# Nanobody replacements at a helical site on a Fibrobacter DUF3791 protein

A cysteine on a helix, flanked by hydrophobic and acidic side chains, marked the binding site on the target, a DUF3791 domain-containing protein from Fibrobacter. All structures and effects described here came from computed models and their interface scores, not from experiments.

Target sequence: MADKYKIPYVNMCIRLFARRFQMTLQGAADYLCKFKGIRFLDDCYPSEHLLPVEDALDDLVAVCKNNGGSIG

Starting nanobody (VHH): EVQLVESGGGLVKPGGSLRLSCAASGFTENWHMQAWFRQAPGKEREFVSKIRSSGSTLYADSVKGRFTISRDNAKNSLYLQMNSLRAEDTAVYYCARVRKLDSGFQDIWGQGTLVTVSS

Folding the sequences together gives this model.
């Protein structure tokens, strides 16, 4: 599968998450790492990267909330 | 071990209908996401439709109003009702499901079922 595009995809999701929730890039990265959002993107890249990006962000919100996060 | 098996593909004329099914073996609960994707020859795989654990649905613009995703949790099955089929819907259709593991997630895919829309 297209592993060379995974890192840019994850970085894009962090940037857009930061934009959606008015966070710094560092704050968004730290939040997504802490509440399993980054792990979700890494593990599920084959399906997640094919979704409309706003839906992928909705998935991140849900995953993080299920793992102790409060944003969204 | 969990496997997904798609069925229901075939040859159909433009304007026709097909219903795809995706059955899971091995367990029946806790799907975070269930979705259909498709891949036409020589093209990249693309999103078709998704149903979340909440029951909310999402559709690619190209299929809105023609395709309907549904599920039957008791049968551990996912469905795609495809109406008003067009030649551009010709593709191998894949179901995918995401489940939570101990410390991560698993993205599980079926082997695909071929849909050919041709006169």
């Amino acid at each position: 599968m297209a592993d060379k595009y995974k890192i840019p995809y994850v970085n894009m999701c962090i940037r857009l998450f930061a934009r959606r929730f008015q966070m710094t890039l560092q704050g968004a990265a730290d939040y997504l790492c802490k509440f399993k959002g980054i792990r979700f993107l890494d593990d599920c890249y084959p399906s997640e990267h094919l979704l409309p990006v706003e839906d992928a962000l909705d998935d991140l919100v849900a995953v993080c909330k299920n793992n102790g996060g409060s944003i969204g | 071990e969990v496997q997904l098996v798609e069925s229901g593909g075939g040859l159909v004329k433009p304007g026709g209908s097909l219903r795809l099914s995706c059955a899971a073996s091995g367990f029946t609960e806790n799907w975070h996401m269930q979705a259909w994707f498709r891949q036409a020859p020589g093209k990249e795989r693309e999103f078709v439709s998704k149903i979340r654990s909440s029951g909310s649905t999402l559709y690619a613009d190209s299929v809105k109003g023609r395709f309907t995703i549904s599920r039957d949790n008791a049968k551990n099955s996912l469905y795609l009702q495809m109406n008003s089929l067009r030649a551009e819907d010709t593709a191998v259709y894949y179901c995918a499901r995401v489940r939570k593991l101990d410390s991560g997630f698993q993205d599980i895919w079926g082997q695909g079922t071929l849909v050919t829309v041709s006169s």

Numbering is sequential along each chain and follows no antibody scheme. In the starting model, the binder's CDR3 lay across target Phe40, Cys44 and Ser47. Framework residues covered target Leu50, Leu51 and Pro52, while CDR2 faced target Asp55 and Asp59. Each candidate was made from, and compared with, the incumbent, the best design up to that point. All replacements were in the binder.

## p.Arg52Asn + p.Lys100Tyr

The candidate p.Arg52Asn + p.Lys100Tyr scored about level with the starting design, which remained the incumbent. Asn52 gave up the arginine's salt bridges to target Asp55 and Asp59, and Tyr100 lacked the lysine's hydrogen bond to target Asn67. Binder Lys50 also lost its bridge to Asp55. The contacts did not explain why these losses were tolerated.

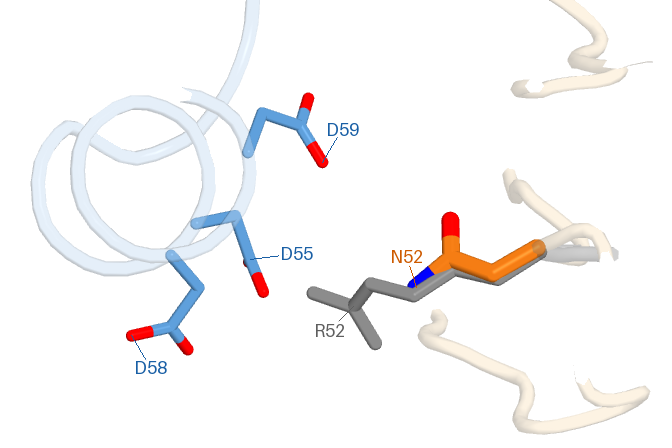
The p.Arg52Asn site is shown with the old side chain gray, the new one orange, and target Asp55, Asp58 and Asp59 blue. Dashes in these pictures mark polar contacts in a single prediction; the description keeps to bonds found in a majority of the models.

## p.Phe47Arg + p.Phe105Leu

Combining p.Phe47Arg + p.Phe105Leu gave a far poorer predicted binder. Framework Phe47 had rested on target Leu51 and Pro52, and CDR3 Phe105 on target Phe40, Cys44 and Val63. The candidate could not be placed reliably. Lost aromatic packing was a plausible cause, although the replacements were not separated.

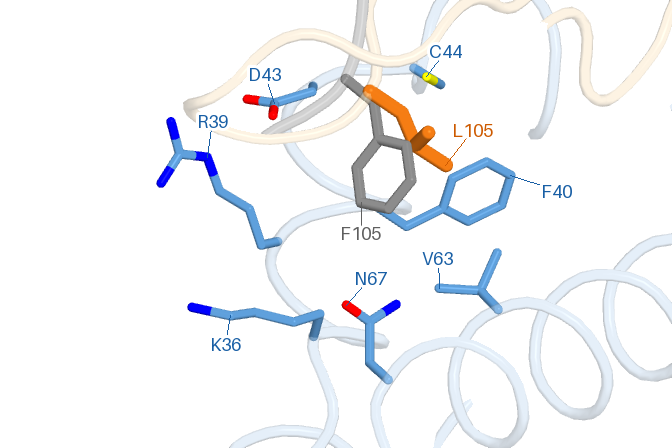
The p.Phe105Leu replacement is overlaid on the incumbent's pose, near target Phe40, Cys44 and Val63.

## p.Ser103Asn

The replacement p.Ser103Asn was computed to be neutral and was not kept. Both residues at this CDR3 position bonded to target Arg39 through their backbone, an interaction that needs no particular side chain.

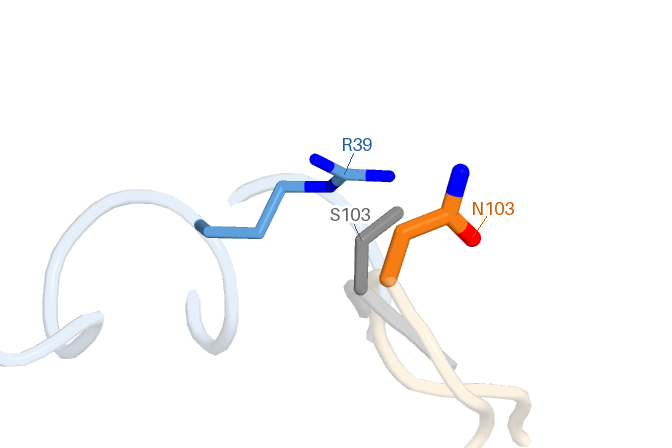
The p.Ser103Asn site is shown beside target Arg39.

## p.Lys100Gln

With p.Lys100Gln, the candidate outperformed the starting design in silico and became the incumbent. Glutamine kept the hydrogen bond from CDR3 to target Asn67, so the contacts alone did not explain the gain. Removing a positive charge near target Lys36 may have eased repulsion.

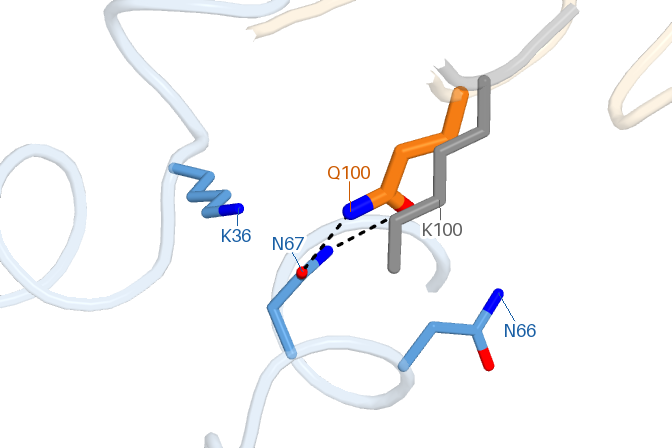
Target Lys36, Asn66 and Asn67 are drawn around p.Lys100Gln.

## p.Phe105Ile

The replacement p.Phe105Ile was computed to be strongly unfavorable. In the incumbent, Phe105 lay against target Lys36, Arg39, Phe40, Cys44 and Val63, with its backbone bonded to target Asp43. Isoleucine yielded no dependable model of the complex. Hydrophobicity alone was apparently no substitute for a broad, flat ring.

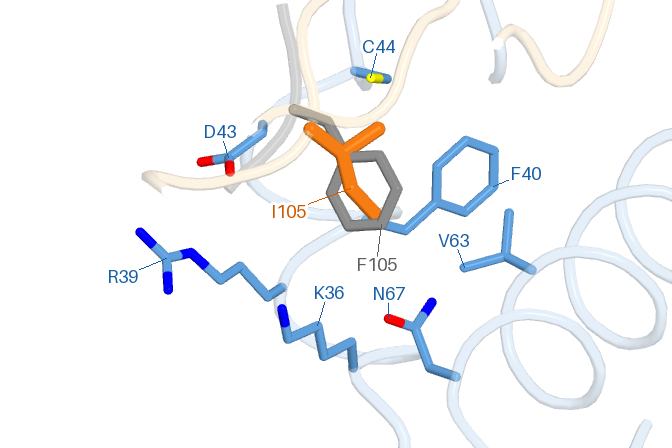
The p.Phe105Ile site is shown among target residues including Phe40, Asp43, Cys44 and Val63.

## p.Glu29Gly + p.Ser103Asn

The score hardly moved with p.Glu29Gly + p.Ser103Asn, and the incumbent stayed. Position 29 in CDR1 made no lasting contact with the target as either residue, while Asn103 preserved the backbone hydrogen bond to target Arg39.

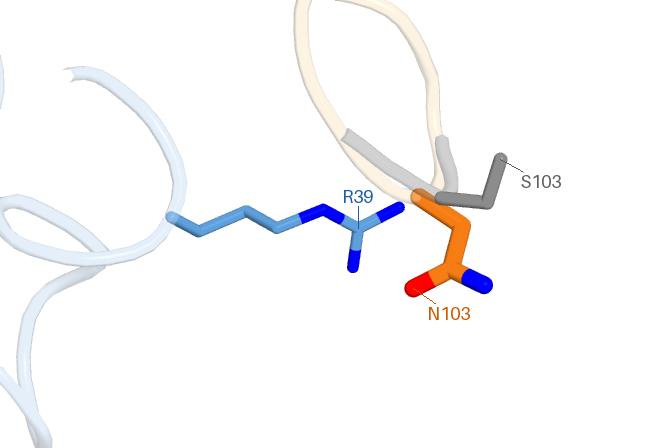
Target Arg39 is drawn next to p.Ser103Asn.

## p.Phe105Lys + p.Asp107Asn

The pair p.Phe105Lys + p.Asp107Asn was far inferior by the score. Lys105 retained the backbone bond to target Asp43, but its packing shrank to target Phe40 alone. Asn107 kept the hydrogen bonds to target Ser47 while losing contact with target Pro46, and binder Gln100 no longer bonded to target Asn67. A charged, flexible chain probably filled the ring's place poorly, though either replacement could have contributed.

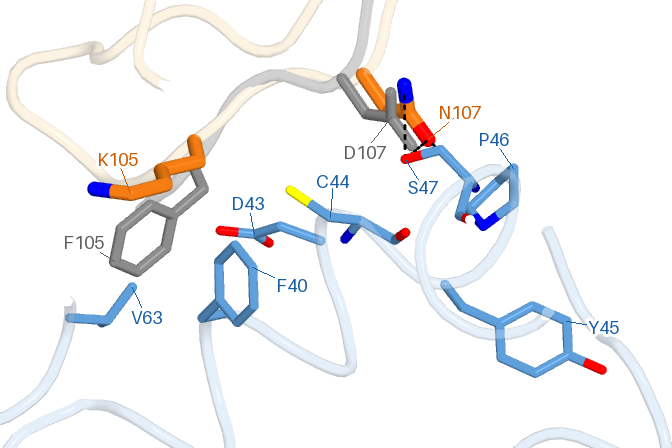
The p.Phe105Lys + p.Asp107Asn sites are shown with target Phe40, Asp43, Cys44, Pro46 and Ser47.

## p.Arg52Leu

The p.Arg52Leu candidate underperformed in silico. Arg52 in CDR2 had formed salt bridges with target Asp55, Asp58 and Asp59, whereas leucine only grazed Asp59. Binder Lys50 also lost its packing and salt bridge with Asp55. This suggested that a nonpolar side chain suited the acidic patch poorly, although polar asparagine had been tolerated alongside p.Lys100Tyr.

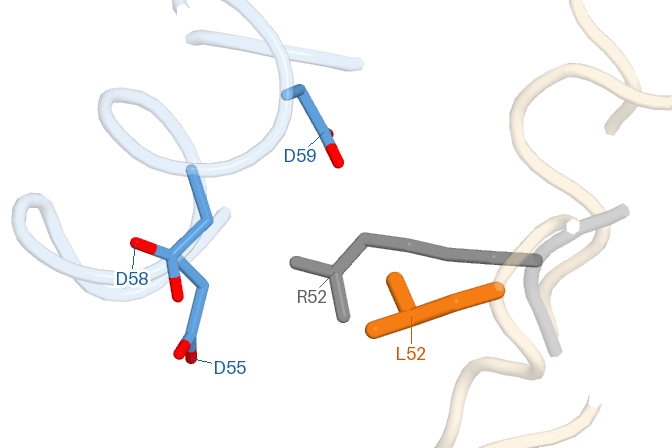
Target Asp55, Asp58 and Asp59 are drawn around p.Arg52Leu.

## p.Phe47Ser + p.Arg52Leu

A much poorer predicted binder resulted from p.Phe47Ser + p.Arg52Leu. The arginine's salt bridges were lost again, and the small serine only skimmed target Leu50, Leu51 and Pro52. Binder Phe105 also drew away from target Cys44. Because the drop exceeded that for p.Arg52Leu alone, the framework ring appeared to supply useful hydrophobic cover.

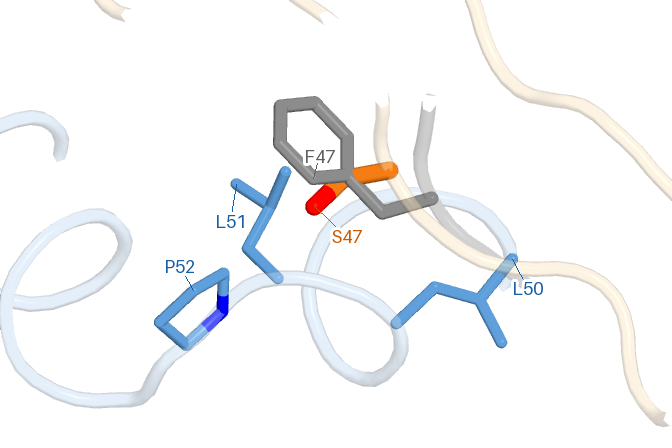
The p.Phe47Ser site is shown facing target Leu50, Leu51 and Pro52.

## p.Ser103Asn with Gln100 present

Applied alone to the Gln100 incumbent, p.Ser103Asn made no appreciable difference to the score and was not carried forward. Asparagine added a hydrogen bond to target Arg39 beyond the existing backbone bond. Such a bond may gain little when both partners could otherwise bond to water.

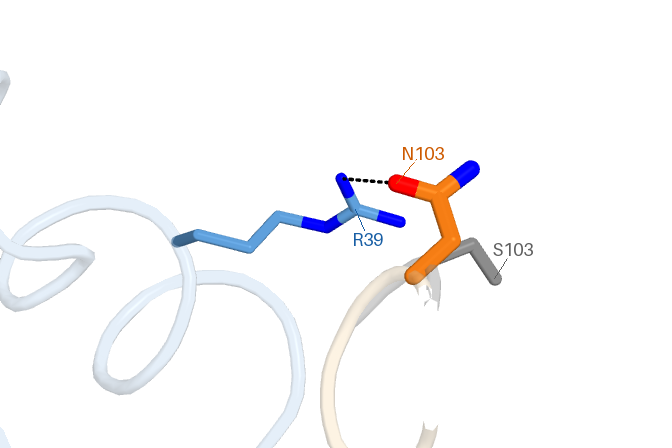
The close-up shows p.Ser103Asn and target Arg39.

## p.Met33Arg

The candidate p.Met33Arg roughly matched the incumbent in silico and did not displace it. Methionine in CDR1 had only brushed target Ser47, Glu48 and Asp59, while arginine formed a hydrogen bond to Ser47 and a salt bridge with Glu48. The cost of stripping water from the charged groups may have offset these gains.

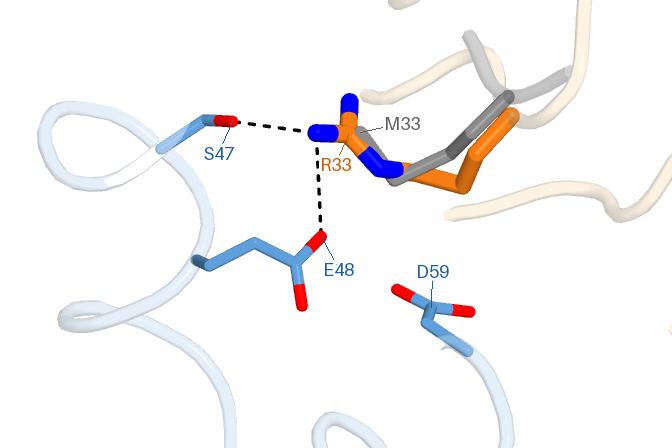
Target Ser47, Glu48 and Asp59 are drawn around p.Met33Arg.

## p.Lys50Gly + p.Ser103Tyr

Together, p.Lys50Gly + p.Ser103Tyr were computed to be highly unfavorable. Glycine abolished the lysine's packing against target Leu51 and Asp55 and its salt bridges to target Asp55 and Asp59. Tyr103 lost the backbone bond to target Arg39, and binder Val98 and Phe105 left target Cys44. New contacts from binder His32 and Met33 did not compensate. The missing charge probably mattered, but its share was not isolated.

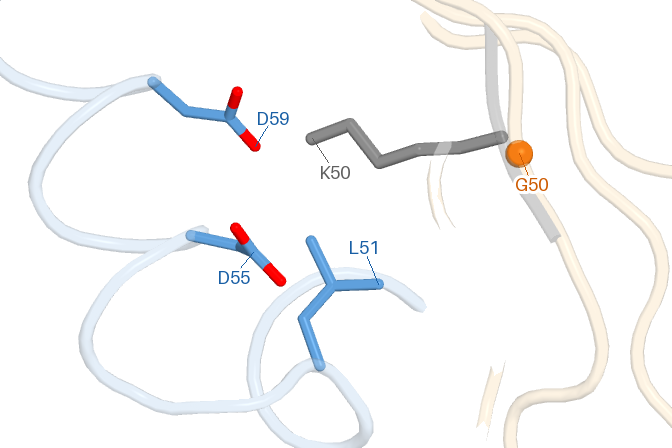
The p.Lys50Gly site is shown with target Leu51, Asp55 and Asp59.

## p.His32Leu + p.Met33Arg

The candidate p.His32Leu + p.Met33Arg was superior by the score and became the incumbent. Arg33 again engaged target Ser47 and Glu48. His32 had rested against target Phe40 and Val63, whereas Leu32 made only glancing contact with target Asn66. Since p.Met33Arg alone had been neutral, the gain seemed to require Leu32, by itself or with the arginine, for reasons the contacts did not reveal.

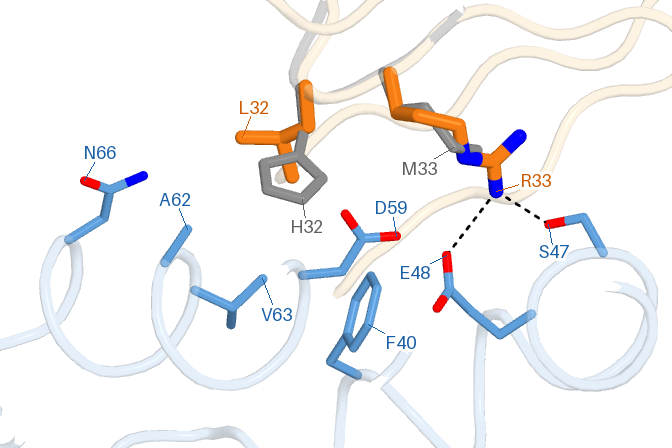
The p.His32Leu + p.Met33Arg sites are shown with target Phe40, Ser47, Glu48, Val63 and Asn66.

## p.Gln100Ser + p.Gln106Asn

Introducing p.Gln100Ser + p.Gln106Asn produced a poorer predicted binder. Gln100 had bonded to target Asn67 and Gln106 had lightly touched target Cys44, but neither shorter side chain held a consistent contact. Insufficient reach at one or both positions was the likely explanation.

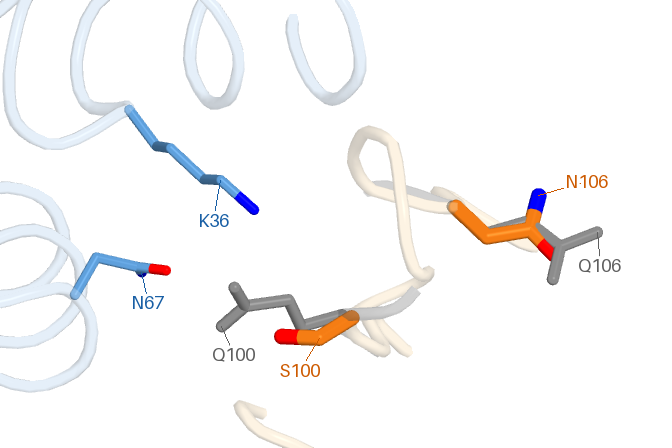
Target Lys36 and Asn67 are drawn with p.Gln100Ser + p.Gln106Asn.

## p.Asp107Pro

With p.Asp107Pro, the candidate underperformed by a wide margin in silico. Asp107 in CDR3 had hydrogen-bonded to the backbone and side chain of target Ser47. Proline lay against target Asp43 and Cys44 without those bonds, and binder Leu58 lost contact with target Pro52. The missing polar anchor was a likely cause, perhaps compounded by proline's rigidity.

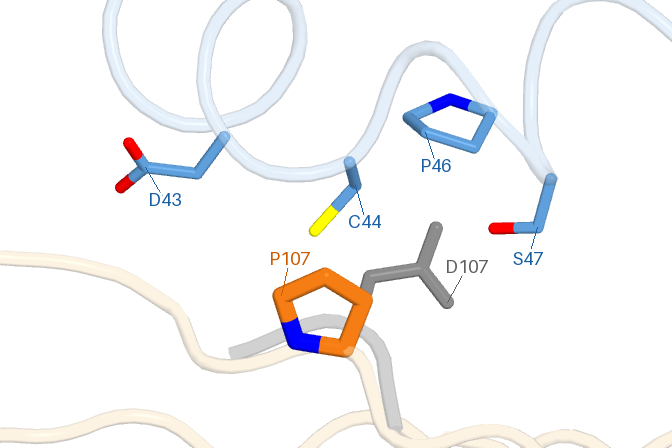
The p.Asp107Pro site is shown with target Asp43, Cys44, Pro46 and Ser47.

## p.Asp107Val

The p.Asp107Val candidate was markedly inferior by the score. Valine touched target Cys44 and Ser47, but its side chain could not form hydrogen bonds. Binder Leu58 and Trp109 lost packing on target Pro52 and Pro46, respectively, while binder Arg33 and Arg52 gained contacts in the acidic patch. With valine faring like proline, lost bonding to Ser47 became the simpler explanation.

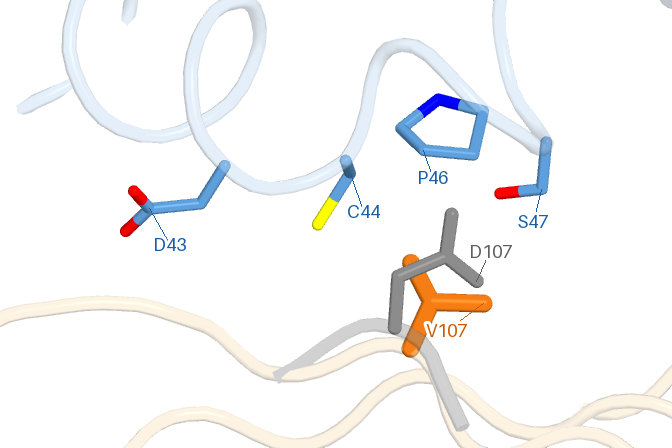
Target Asp43, Cys44, Pro46 and Ser47 are drawn around p.Asp107Val.

## p.Arg45Tyr + p.Asp107Lys

The combination p.Arg45Tyr + p.Asp107Lys was computed to be severely unfavorable. Framework Arg45 had leaned on target Leu50, and Asp107 had held target Ser47. No trustworthy binding geometry emerged for the candidate. Charge reversal at position 107 fitted that site's earlier sensitivity, but an effect of the tyrosine could not be excluded.

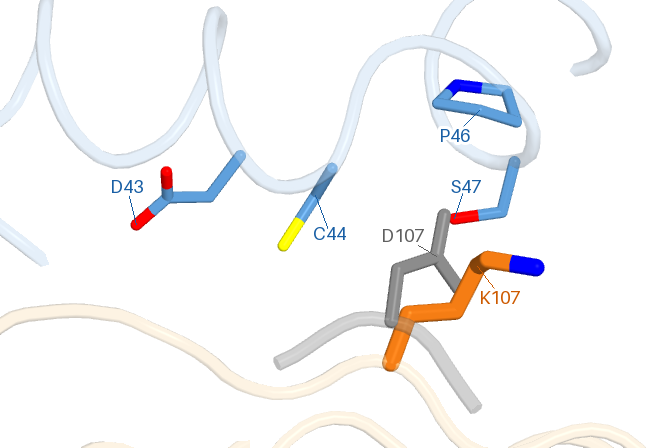
The close-up shows p.Asp107Lys with target Asp43, Cys44, Pro46 and Ser47.

## p.Leu58Ser + p.Ser103Asn

A better predicted binder came from p.Leu58Ser + p.Ser103Asn, and it became the incumbent. In CDR2, Ser58 exchanged the leucine's packing on target Pro52 and Asp55 for a hydrogen bond to Asp55, while Asn103 added a bond to target Arg39. Binder Arg33 gained a salt bridge to target Asp59 and binder Lys50 bonded to the Asp55 backbone, although binder Arg52 lost its bridge to Asp55. The earlier neutrality of p.Ser103Asn pointed to the serine, or to the combination, as the source of the gain.

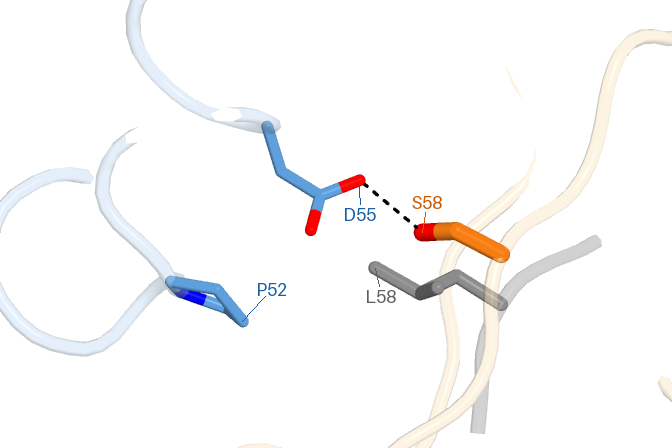
The p.Leu58Ser site is shown beside target Pro52 and Asp55.

## p.Phe47His + p.Gly104Pro

The candidate p.Phe47His + p.Gly104Pro underperformed the incumbent in silico. Histidine preserved the packing on target Leu51 and Pro52, and Pro104, like glycine, only grazed target Arg39 and Asp43. However, binder Asn103 lost its hydrogen bonds to Arg39 and binder Trp109 left target Pro46, despite added packing by binder Phe105 and Asp107. Proline may have distorted CDR3, though the more polar ring could also have carried a cost.

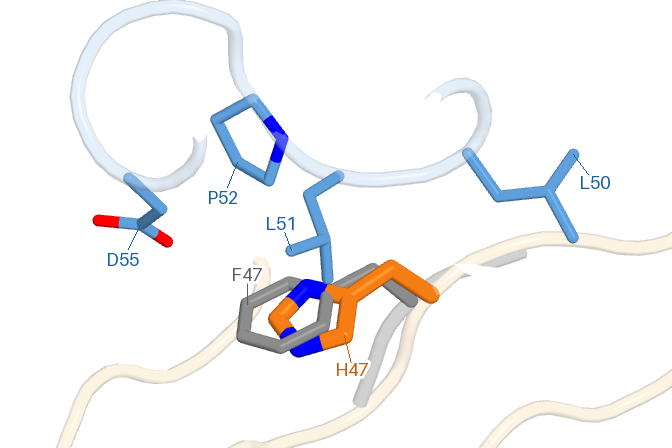
Target Leu50, Leu51, Pro52 and Asp55 are drawn around p.Phe47His.

## The final design and the target's preferences

The best design carried p.His32Leu + p.Met33Arg + p.Leu58Ser + p.Lys100Gln + p.Ser103Asn. It was a far better predicted binder than the start, and its interface was modelled with confidence.

Final sequence: EVQLVESGGGLVKPGGSLRLSCAASGFTENWLRQAWFRQAPGKEREFVSKIRSSGSTSYADSVKGRFTISRDNAKNSLYLQMNSLRAEDTAVYYCARVRQLDNGFQDIWGQGTLVTVSS

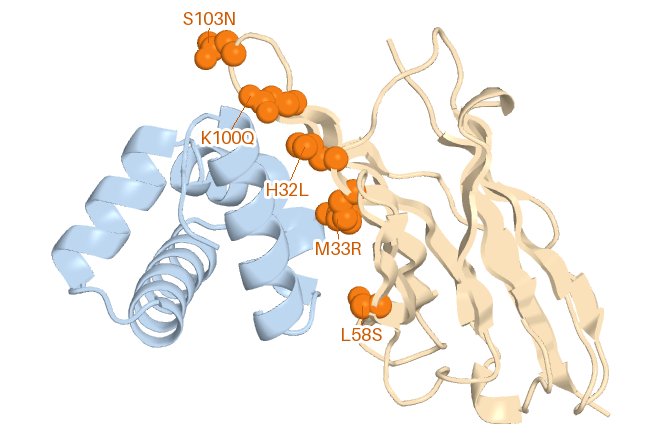
The whole final complex is shown with the target pale blue, the binder pale orange, and side chains that differ from the start as orange spheres.

The predictions favored a CDR3 anchored by an aromatic ring and a carboxylate: binder Phe105 against target Phe40 and Val63, and binder Asp107 bonded to target Ser47. Every candidate that altered either anchor scored far lower. Nearby, they favored glutamine at binder position 100, uncharged yet long enough to reach target Asn67, and accepted serine or asparagine at binder position 103.

Opposite target Glu48, Asp55 and Asp59, the preferred arrangement combined the binder's basic Arg33, Lys50 and Arg52 with a small hydrogen-bonding residue, Ser58. Arg33 was part of a gain only when accompanied by binder Leu32. The target's surface from Pro46 to Pro52 was covered by framework Phe37, Arg45, Phe47 and Trp109, of which Phe47 had the clearest support.

The predictions argued against aliphatic or charged substitutes for binder Phe105, nonpolar residues at position 107, and leucine at position 52. Paired replacements suggested, less firmly, avoiding small side chains at binder positions 47, 50 and 100 and proline at position 104.